Antibody substitutions against 3-deoxy-D-manno-octulosonic acid kinase

The target, from Vibrio: LSERIPNARDLVTILQEQSLSVEMYQKIGQEIAKMHQVGVNHTDLNIHNILIDDKDKVWIIDFDKCRFETSGDWKHQNLNRLLRSFNKERLKRQIIWQESDFEHFQDGYASQS

The starting antibody Fv, numbered sequentially along each chain: VH: QVQLVQSGAEVKKPGSSVKVSCKASGGTFNKNILSWVRQAPGQGLEWMGWIIPILGTANYAQKFQGRVIITADESSNTAYMELNSLKSEDTAVYYCAKHSRTRGSPGSTRKYLILDIWGQGTMVTVSS VL: DIVLTQTPLSLPVSLGDQASISCRSSQSLLDSDGVNALHWYLQKPGQSPKLLIYKASTRASGVPDRFSGSGSGTDFTLKISRVEAEDLGVYFCSQNLDPNRITFGAGTKLELK

Modelled complex:
């Protein structure tokens, strides 16, 4: 995906400045669930691939290595990679993140699934 | 059956932009993946990119990166392809096409995207 | 990008002839599941392309059994056992081994002598 998403900010930059609301984490989870519903395996899902625009729409980007699949462990692998990337950026870039925040993501994901 | 109906022919000057629409009917728009493919007169087919309408996310062929913008409007079941900085070489018929997903081998989790339903095409002519 | 080379570029026939069209790929199209990501389309005069054969050898719905596809890896063939008037047009091979880098052959025009 091109970087031409108007008025969108990457999630790392946002979380360096402020925490996200419960509702925004739920929207992120919902967007990932939509991606999985159409069988898209991102293969490299991480925090740098999530943008939020000025209308609070969540965007997933960088599908260069994606695959299309049915069942299997790939959905769980996407989510585990994402969780690891949040924890990594807490250490590397001091994003405002706690592992408990992931529960809100999981709630959003489940609600869309 | 899904049908794809595209906007009408356009004549454009070099340096301008064109935006072609592709309206889907008879199926589930947001669960499809759509591609744009063009064909210069008397020549072959050239893939430009795809979009996943439920996400709004598009991916582009390297040749068109930076000049093409593919979008979708779920509420109207319509995808769009906008090509900027037009040159005479961009004169072509532009097709939208729906991907169908088909399994690989028995027991495989992988699906293969193939272009099974095509719009009627939109002629874009770029001339001075 | 994967280059597909079709031969011949023009194939004059009489109705009832057998026709054979070759597509050669610059890289193997055989994926890790043993599936060839090579597909064939027919574009009749004044029409959009239509899918004929997918995964090298599987006929699309409604395609007569006089059409057959074969080959694996880098070399693929489309055969028409008895050409009919409705078969005239341009045949394209296409690959989507990487769905983010779809390419097409230049086409083979099947035309009356």
């Amino acid at each position: 995906l091109s970087e031409r998403i108007p008025n969108a900010r990457d999630l790392v930059t946002i979380l360096q400045e402020q925490s996200l609301s419960v509702e925004m984490y739920q929207k992120i989870g919902q967007e990932i669930a939509k991606m999985h519903q159409v069988g898209v395996n991102h293969t490299d899902l991480n925090i740098h691939n999530i943008l939020i625009d000025d209308k609070d729409k969540v965007w997933i980007i960088d599908f260069d290595k994606c695959r299309f699949e049915t069942s299997g462990d790939w959905k769980h692998q996407n989510l585990n990679r994402l969780l690891r990337s949040f924890n990594k950026e807490r250490l590397k870039r001091q994003i405002i993140w706690q592992e408990s925040d992931f529960e809100h993501f999981q709630d959003g994901y489940a609600s869309q699934s | 059956q899904v049908q794809l109906v595209q906007s009408g022919a356009e004549v454009k000057k070099p340096g301008s932009s064109v935006k072609v629409s592709c309206k889907a009917s008879g199926g589930t728009f947001n669960k499809n993946i759509l591609s744009w493919v063009r064909q210069a007169p008397g020549q072959g087919l050239e893939w430009m990119g795809w979009i996943i309408p439920i996400l709004g996310t598009a991916n582009y062929a390297q040749k068109f990166q930076g000049r093409v913008i593919i979008t979708a409007d779920e509420s109207s079941n319509t995808a769009y392809m906008e090509l900027n900085s037009l040159k005479s070489e961009d004169t072509a018929v532009y097709y939208c096409a729906k991907h169908s997903r088909t399994r690989g081998s028995p027991g495989s989790t992988r699906k293969y995207l193939i272009l099974d339903i095509w719009g009627q095409g939109t002629m874009v002519t770029v001339s001075s | 990008d994967i280059v597909l080379t079709q031969t011949p570029l023009s194939l004059p026939v009489s109705l009832g002839d057998q026709a054979s069209i070759s597509c050669r790929s610059s890289q193997s199209l055989l994926d890790s599941d043993g599936v060839n990501a090579l597909h064939w389309y027919l574009q009749k005069p004044g029409q959009s392309p239509k899918l004929l054969i997918y995964k090298a050898s599987t006929r699309a719905s409604g395609v007569p059994d006089r059409f057959s596809g074969s080959g694996s890896g880098t070399d693929f063939t489309l055969k028409i056992s008895r050409v009919e008037a409705e078969d005239l047009g341009v045949y394209f091979c296409s690959q989507n081994l990487d769905p983010n880098r779809i390419t097409f052959g230049a086409g083979t025009k099947l035309e009356l002598k």

All structures and outcomes here are computed, so experiments might show different effects on binding.

Light-chain P99 in CDR-L3 rests against target F68. What does P99R do? The mutant scores far below the starting design. Arginine reaches target C66, R67 and F68, but the pose shifts and heavy-chain L55 leaves target F63. A long, positive side chain probably fits poorly where compact proline sat.

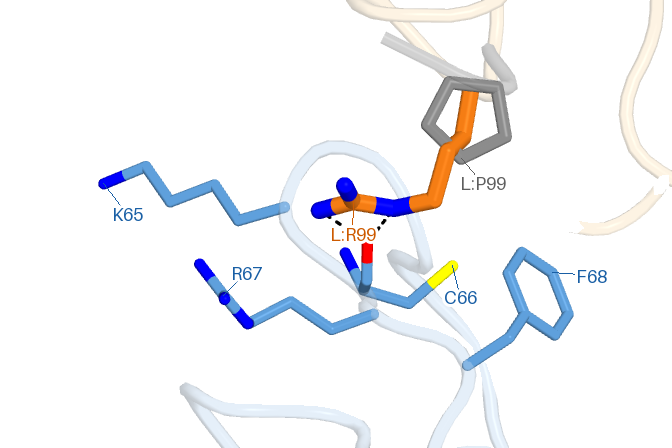
Light-chain P99R beside target K65, C66, R67 and F68, with the old side chain gray, the new one orange and the target blue. The close-ups each come from a single predicted structure, whose polar contacts are dashed; only those that persist from model to model count as bonds in the text.

Heavy-chain L55 in CDR-H2 touches target E31, K34, M35 and F63, and its backbone hydrogen-bonds to K57. How does L55F fare? It scores far below the start. Phenylalanine gains V38 but loses K34 and the K57 bond, suggesting that the ring cannot settle against this helix as leucine does.

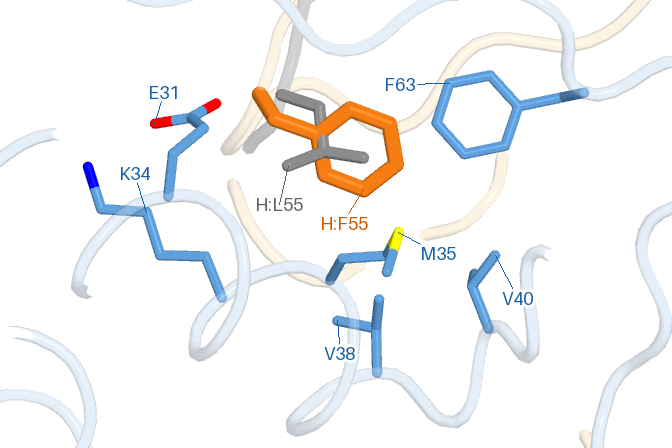
Heavy-chain L55F with target E31, K34, M35, V38, V40 and F63.

Does A58T matter, given that heavy-chain A58 makes no lasting contact with the target? The mutant scores below the start. Threonine makes none either, but neighboring heavy-chain T57 loses its hydrogen bond to the target I60 backbone. The larger side chain may disturb the loop.

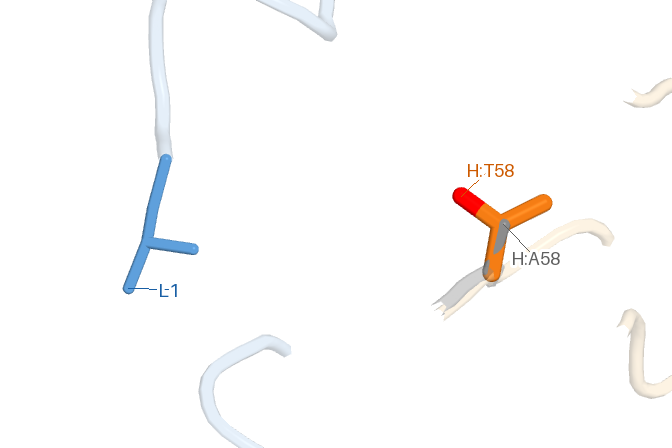
Heavy-chain A58T near target L1.

Heavy-chain L113 in CDR-H3 lies against target F68. What follows from L113E? It scores about level with the start and is not kept. Glutamate still touches F68, perhaps through its methylene groups, although heavy-chain L55 loses target F63.

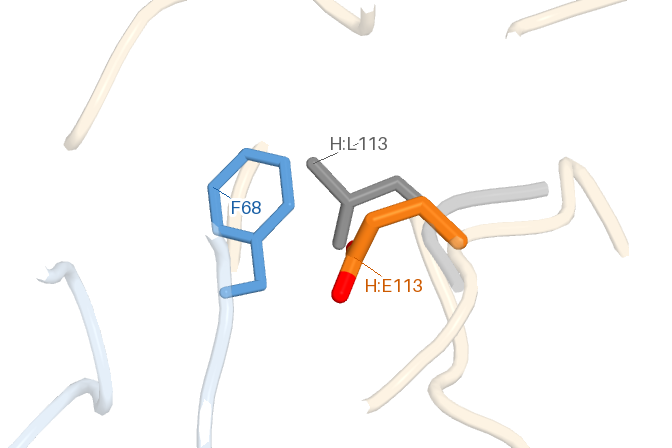
Heavy-chain L113E beside target F68.

What if L55T replaces the heavy-chain leucine that spans target E31, K34, M35 and F63? This mutant scores below the start. Threonine keeps E31, K34 and the K57 bond but loses M35 and F63, and hydrogen bonds to the target I60 and V38 backbones disappear. It is probably too short and polar for the hydrophobic patch.

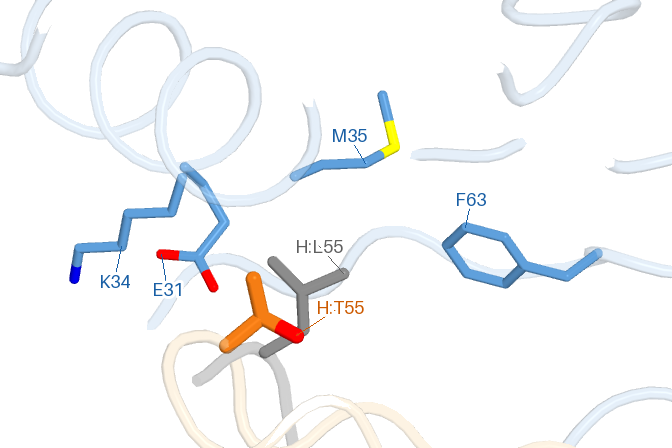
Heavy-chain L55T with target E31, K34, M35 and F63.

Heavy-chain A58 has no stable partner, while L113 touches target F68. How do A58V and L113T fare together? The pair scores far below the start. Valine gains packing and a backbone hydrogen bond with target E3, and threonine retains F68. However, the T57 bond to target I60 breaks again, and packing against target F63 and D64 thins. Neither substitution can be blamed alone.

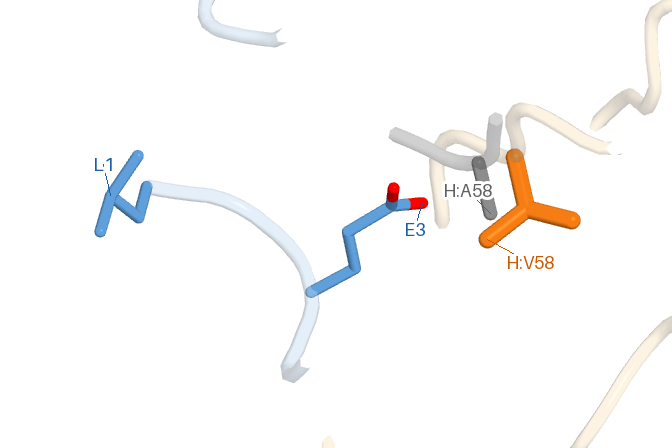
Heavy-chain A58V near target L1 and E3.

Heavy-chain R110 sits near the like-charged target R67. What happens when R110T joins A58L, at the position lacking regular contact? The result scores far below the start. Leucine only grazes target E3, and threonine S71, while packing on target C66 and F63 is reduced. All three larger residues at position 58 accompany loss of the I60 bond, which casts suspicion there, though R110T may contribute.

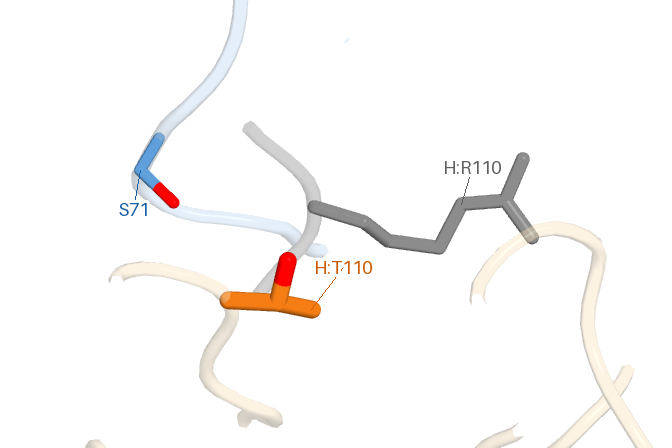
Heavy-chain R110T near target S71, with the old binder overlaid on the new pose.

Heavy-chain I54 leans on target K34 and V38. Where does I54F land? It scores below the start. Phenylalanine keeps both contacts and adds a backbone hydrogen bond to K34, so the contacts do not explain the drop.

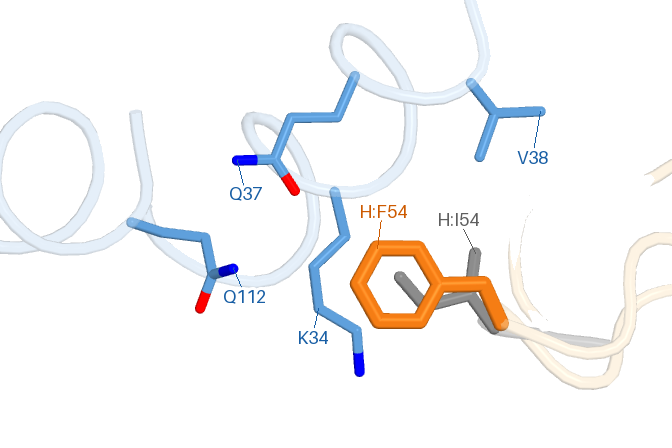
Heavy-chain I54F with target K34, Q37, V38 and Q112.

Heavy-chain I33 in CDR-H1 presses on target F68, and G56 just brushes W59. What comes of I33K with G56S? The mutant scores far below the start, and no reliable pose is predicted. A charge beside F68 or a side chain in place of flexible glycine could be responsible, but the two cannot be separated.

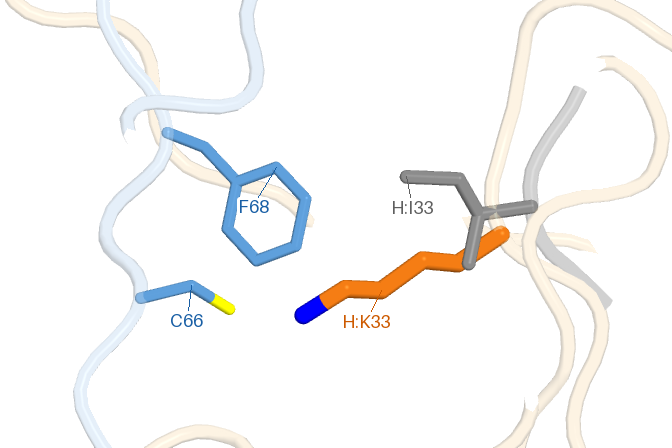
Heavy-chain I33K near target C66 and F68, with the mutant overlaid on the earlier pose.

Heavy-chain N59 only skims target L1, F63 and D64. How does N59R compare? It scores below the start. Arginine forms salt bridges with E3 and D64 and packs against F63, but heavy-chain W50 loses target C66, heavy-chain L55 loses F63, and light-chain N100 stops packing against D64. The new contacts seem to displace more useful ones.

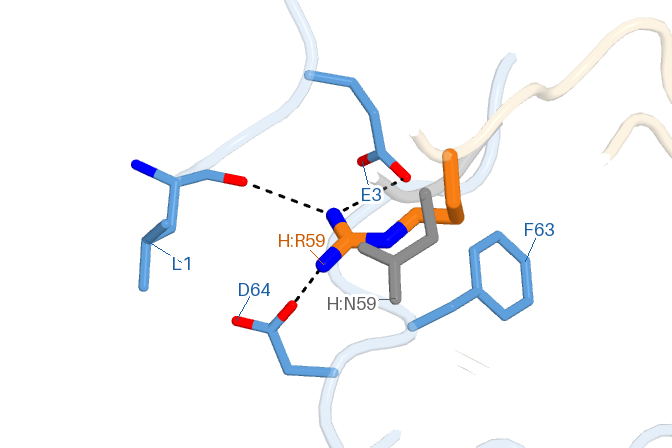
Heavy-chain N59R with target L1, E3, F63 and D64.

What does R110N do to the heavy-chain position facing positively charged target R67? The mutant scores above the start and becomes the best design so far. Asparagine merely grazes target T70, and heavy-chain W50 gains F68, although heavy-chain T109 and K111 lose backbone hydrogen bonds to T70 and F68. Relief of charge repulsion is a plausible reason. R110T also removed the charge, but A58L may have masked any benefit.

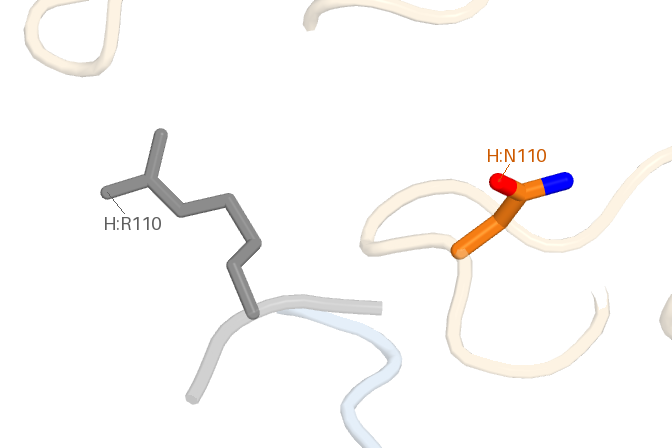
Heavy-chain R110N, with the old binder overlaid on the new pose and no target residue close enough to draw.

Light-chain N100 hydrogen-bonds to the target F63 and D64 backbones and packs against D64. With R110N in place, what does N100G do? It scores below the best design so far. Glycine hardly reaches D64, and heavy-chain W50 loses target F68. The asparagine amide probably anchors this target loop.

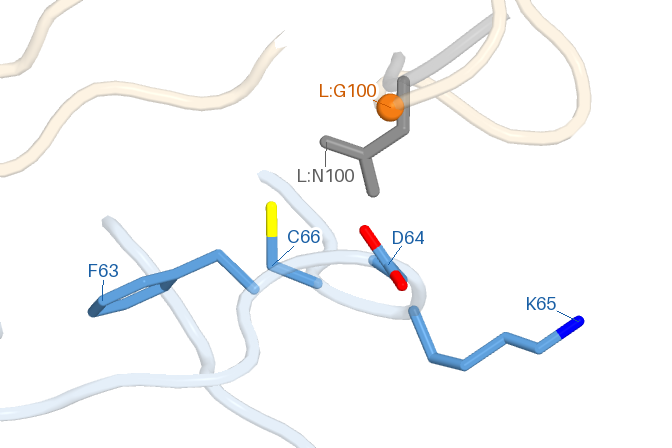
Light-chain N100G with target F63, D64, K65 and C66.

Heavy-chain L55 still covers target E31, K34, M35 and F63, while N59 now hydrogen-bonds to the L1 backbone. How does L55I with N59R fare? The pair scores below the best design so far. Isoleucine misses F63, and arginine forms a salt bridge with D64 while light-chain N100 again loses its packing there. Since N59R was unfavorable alone, isoleucine's share is uncertain.

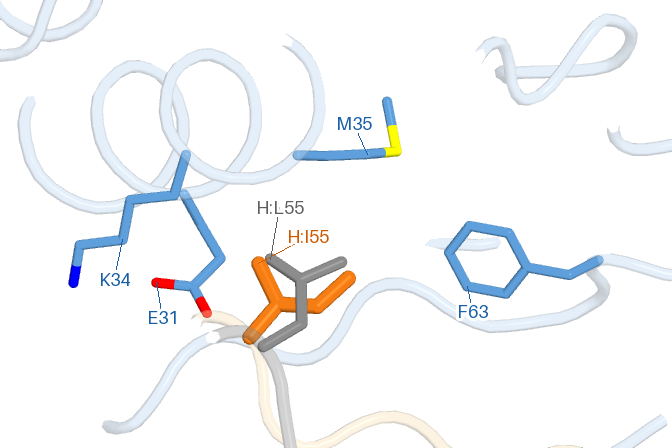
Heavy-chain L55I with target E31, K34, M35 and F63.

Heavy-chain I54 now packs only against target K34. What is the effect of I54V? It scores roughly even with the best design so far and is not adopted. Valine keeps that contact, so isoleucine's extra carbon appears to add little.

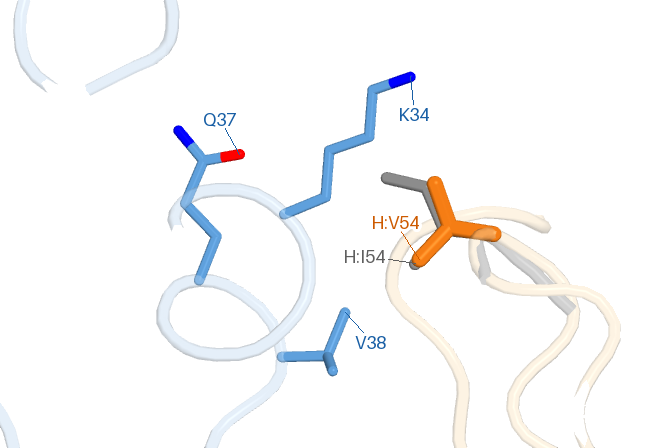
Heavy-chain I54V with target K34, Q37 and V38.

Heavy-chain S108 has no consistent partner, and K111 now scarcely meets target F68. What do S108H and K111L do together? This mutant scores above the R110N design, and both substitutions carry forward. Histidine only brushes target T70, whereas leucine packs along F68, E69 and T70 and restores the backbone bond to F68. Heavy-chain K31 and I52 gain target V38, and heavy-chain R103 gains T70, though L55 loses target E31 and K57. Leucine's closer fit may explain the gain, but neither substitution is tested alone.

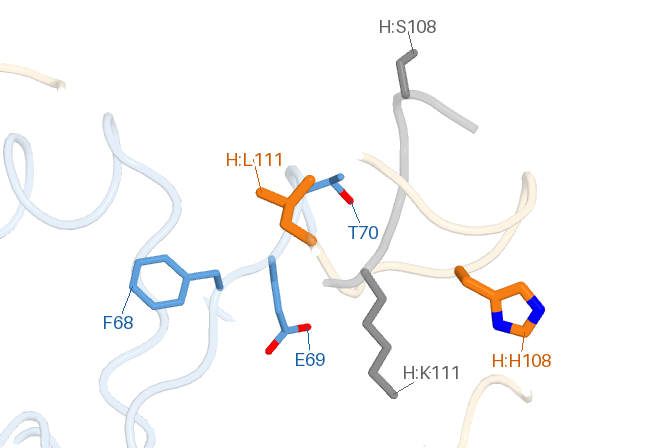
Heavy-chain K111L and S108H with target F68, E69 and T70.

With heavy-chain L111 lying along target F68, E69 and T70, what does L111Y do? It scores below the best design so far. Tyrosine keeps those contacts, touches G39 and hydrogen-bonds to the V38 backbone. Yet heavy-chain R103 loses target T70 and heavy-chain T109 loses its bond to E69, so the ring may crowd CDR-H3.

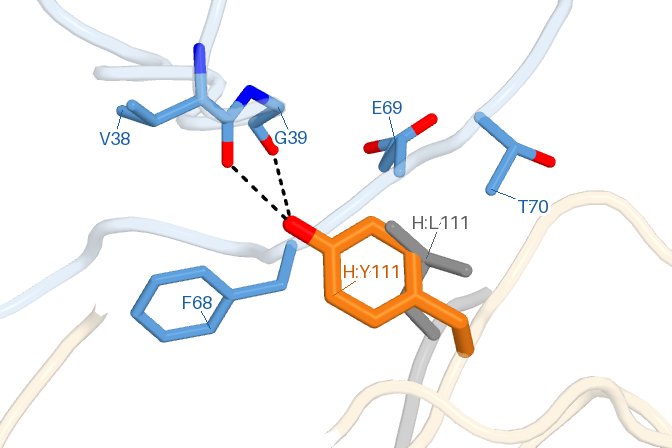
Heavy-chain L111Y with target V38, G39, F68, E69 and T70.

The best design overall carries heavy-chain S108H, R110N and K111L, and scores far above the start with a confidently predicted interface: VH: QVQLVQSGAEVKKPGSSVKVSCKASGGTFNKNILSWVRQAPGQGLEWMGWIIPILGTANYAQKFQGRVIITADESSNTAYMELNSLKSEDTAVYYCAKHSRTRGSPGHTNLYLILDIWGQGTMVTVSS VL: DIVLTQTPLSLPVSLGDQASISCRSSQSLLDSDGVNALHWYLQKPGQSPKLLIYKASTRASGVPDRFSGSGSGTDFTLKISRVEAEDLGVYFCSQNLDPNRITFGAGTKLELK

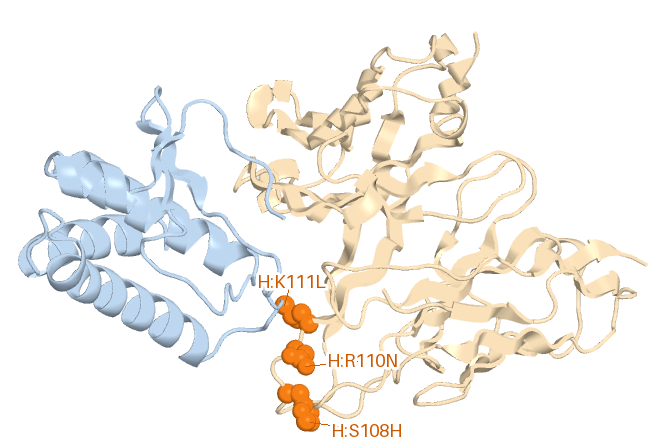
The final complex, with the target pale blue, the binder pale orange and the changed side chains as orange spheres.

The predictions favor a largely hydrophobic surround for target F68, supplied by heavy-chain I33, W50, I52, L111 and L113 and light-chain P99, though position 113 tolerates glutamate. Along the target helix, they favor heavy-chain leucine at 55, reaching M35 and F63, and isoleucine or valine at 54, against K34. Polar anchors complete the interface: heavy-chain T57 to the target I60 backbone, R101 to the V38 backbone and T109 to E69 and T70, with light-chain N100 to the F63 and D64 backbones. At heavy-chain 110 they favor neutral asparagine, which hydrogen-bonds to target R67 in the final model.

The predictions disfavor aromatic rings at heavy-chain 54, 55 and 111, enlarging heavy-chain A58, and arginine at heavy-chain 59 or light-chain 99. Added contacts, even salt bridges, tend not to improve predicted binding when they displace existing ones.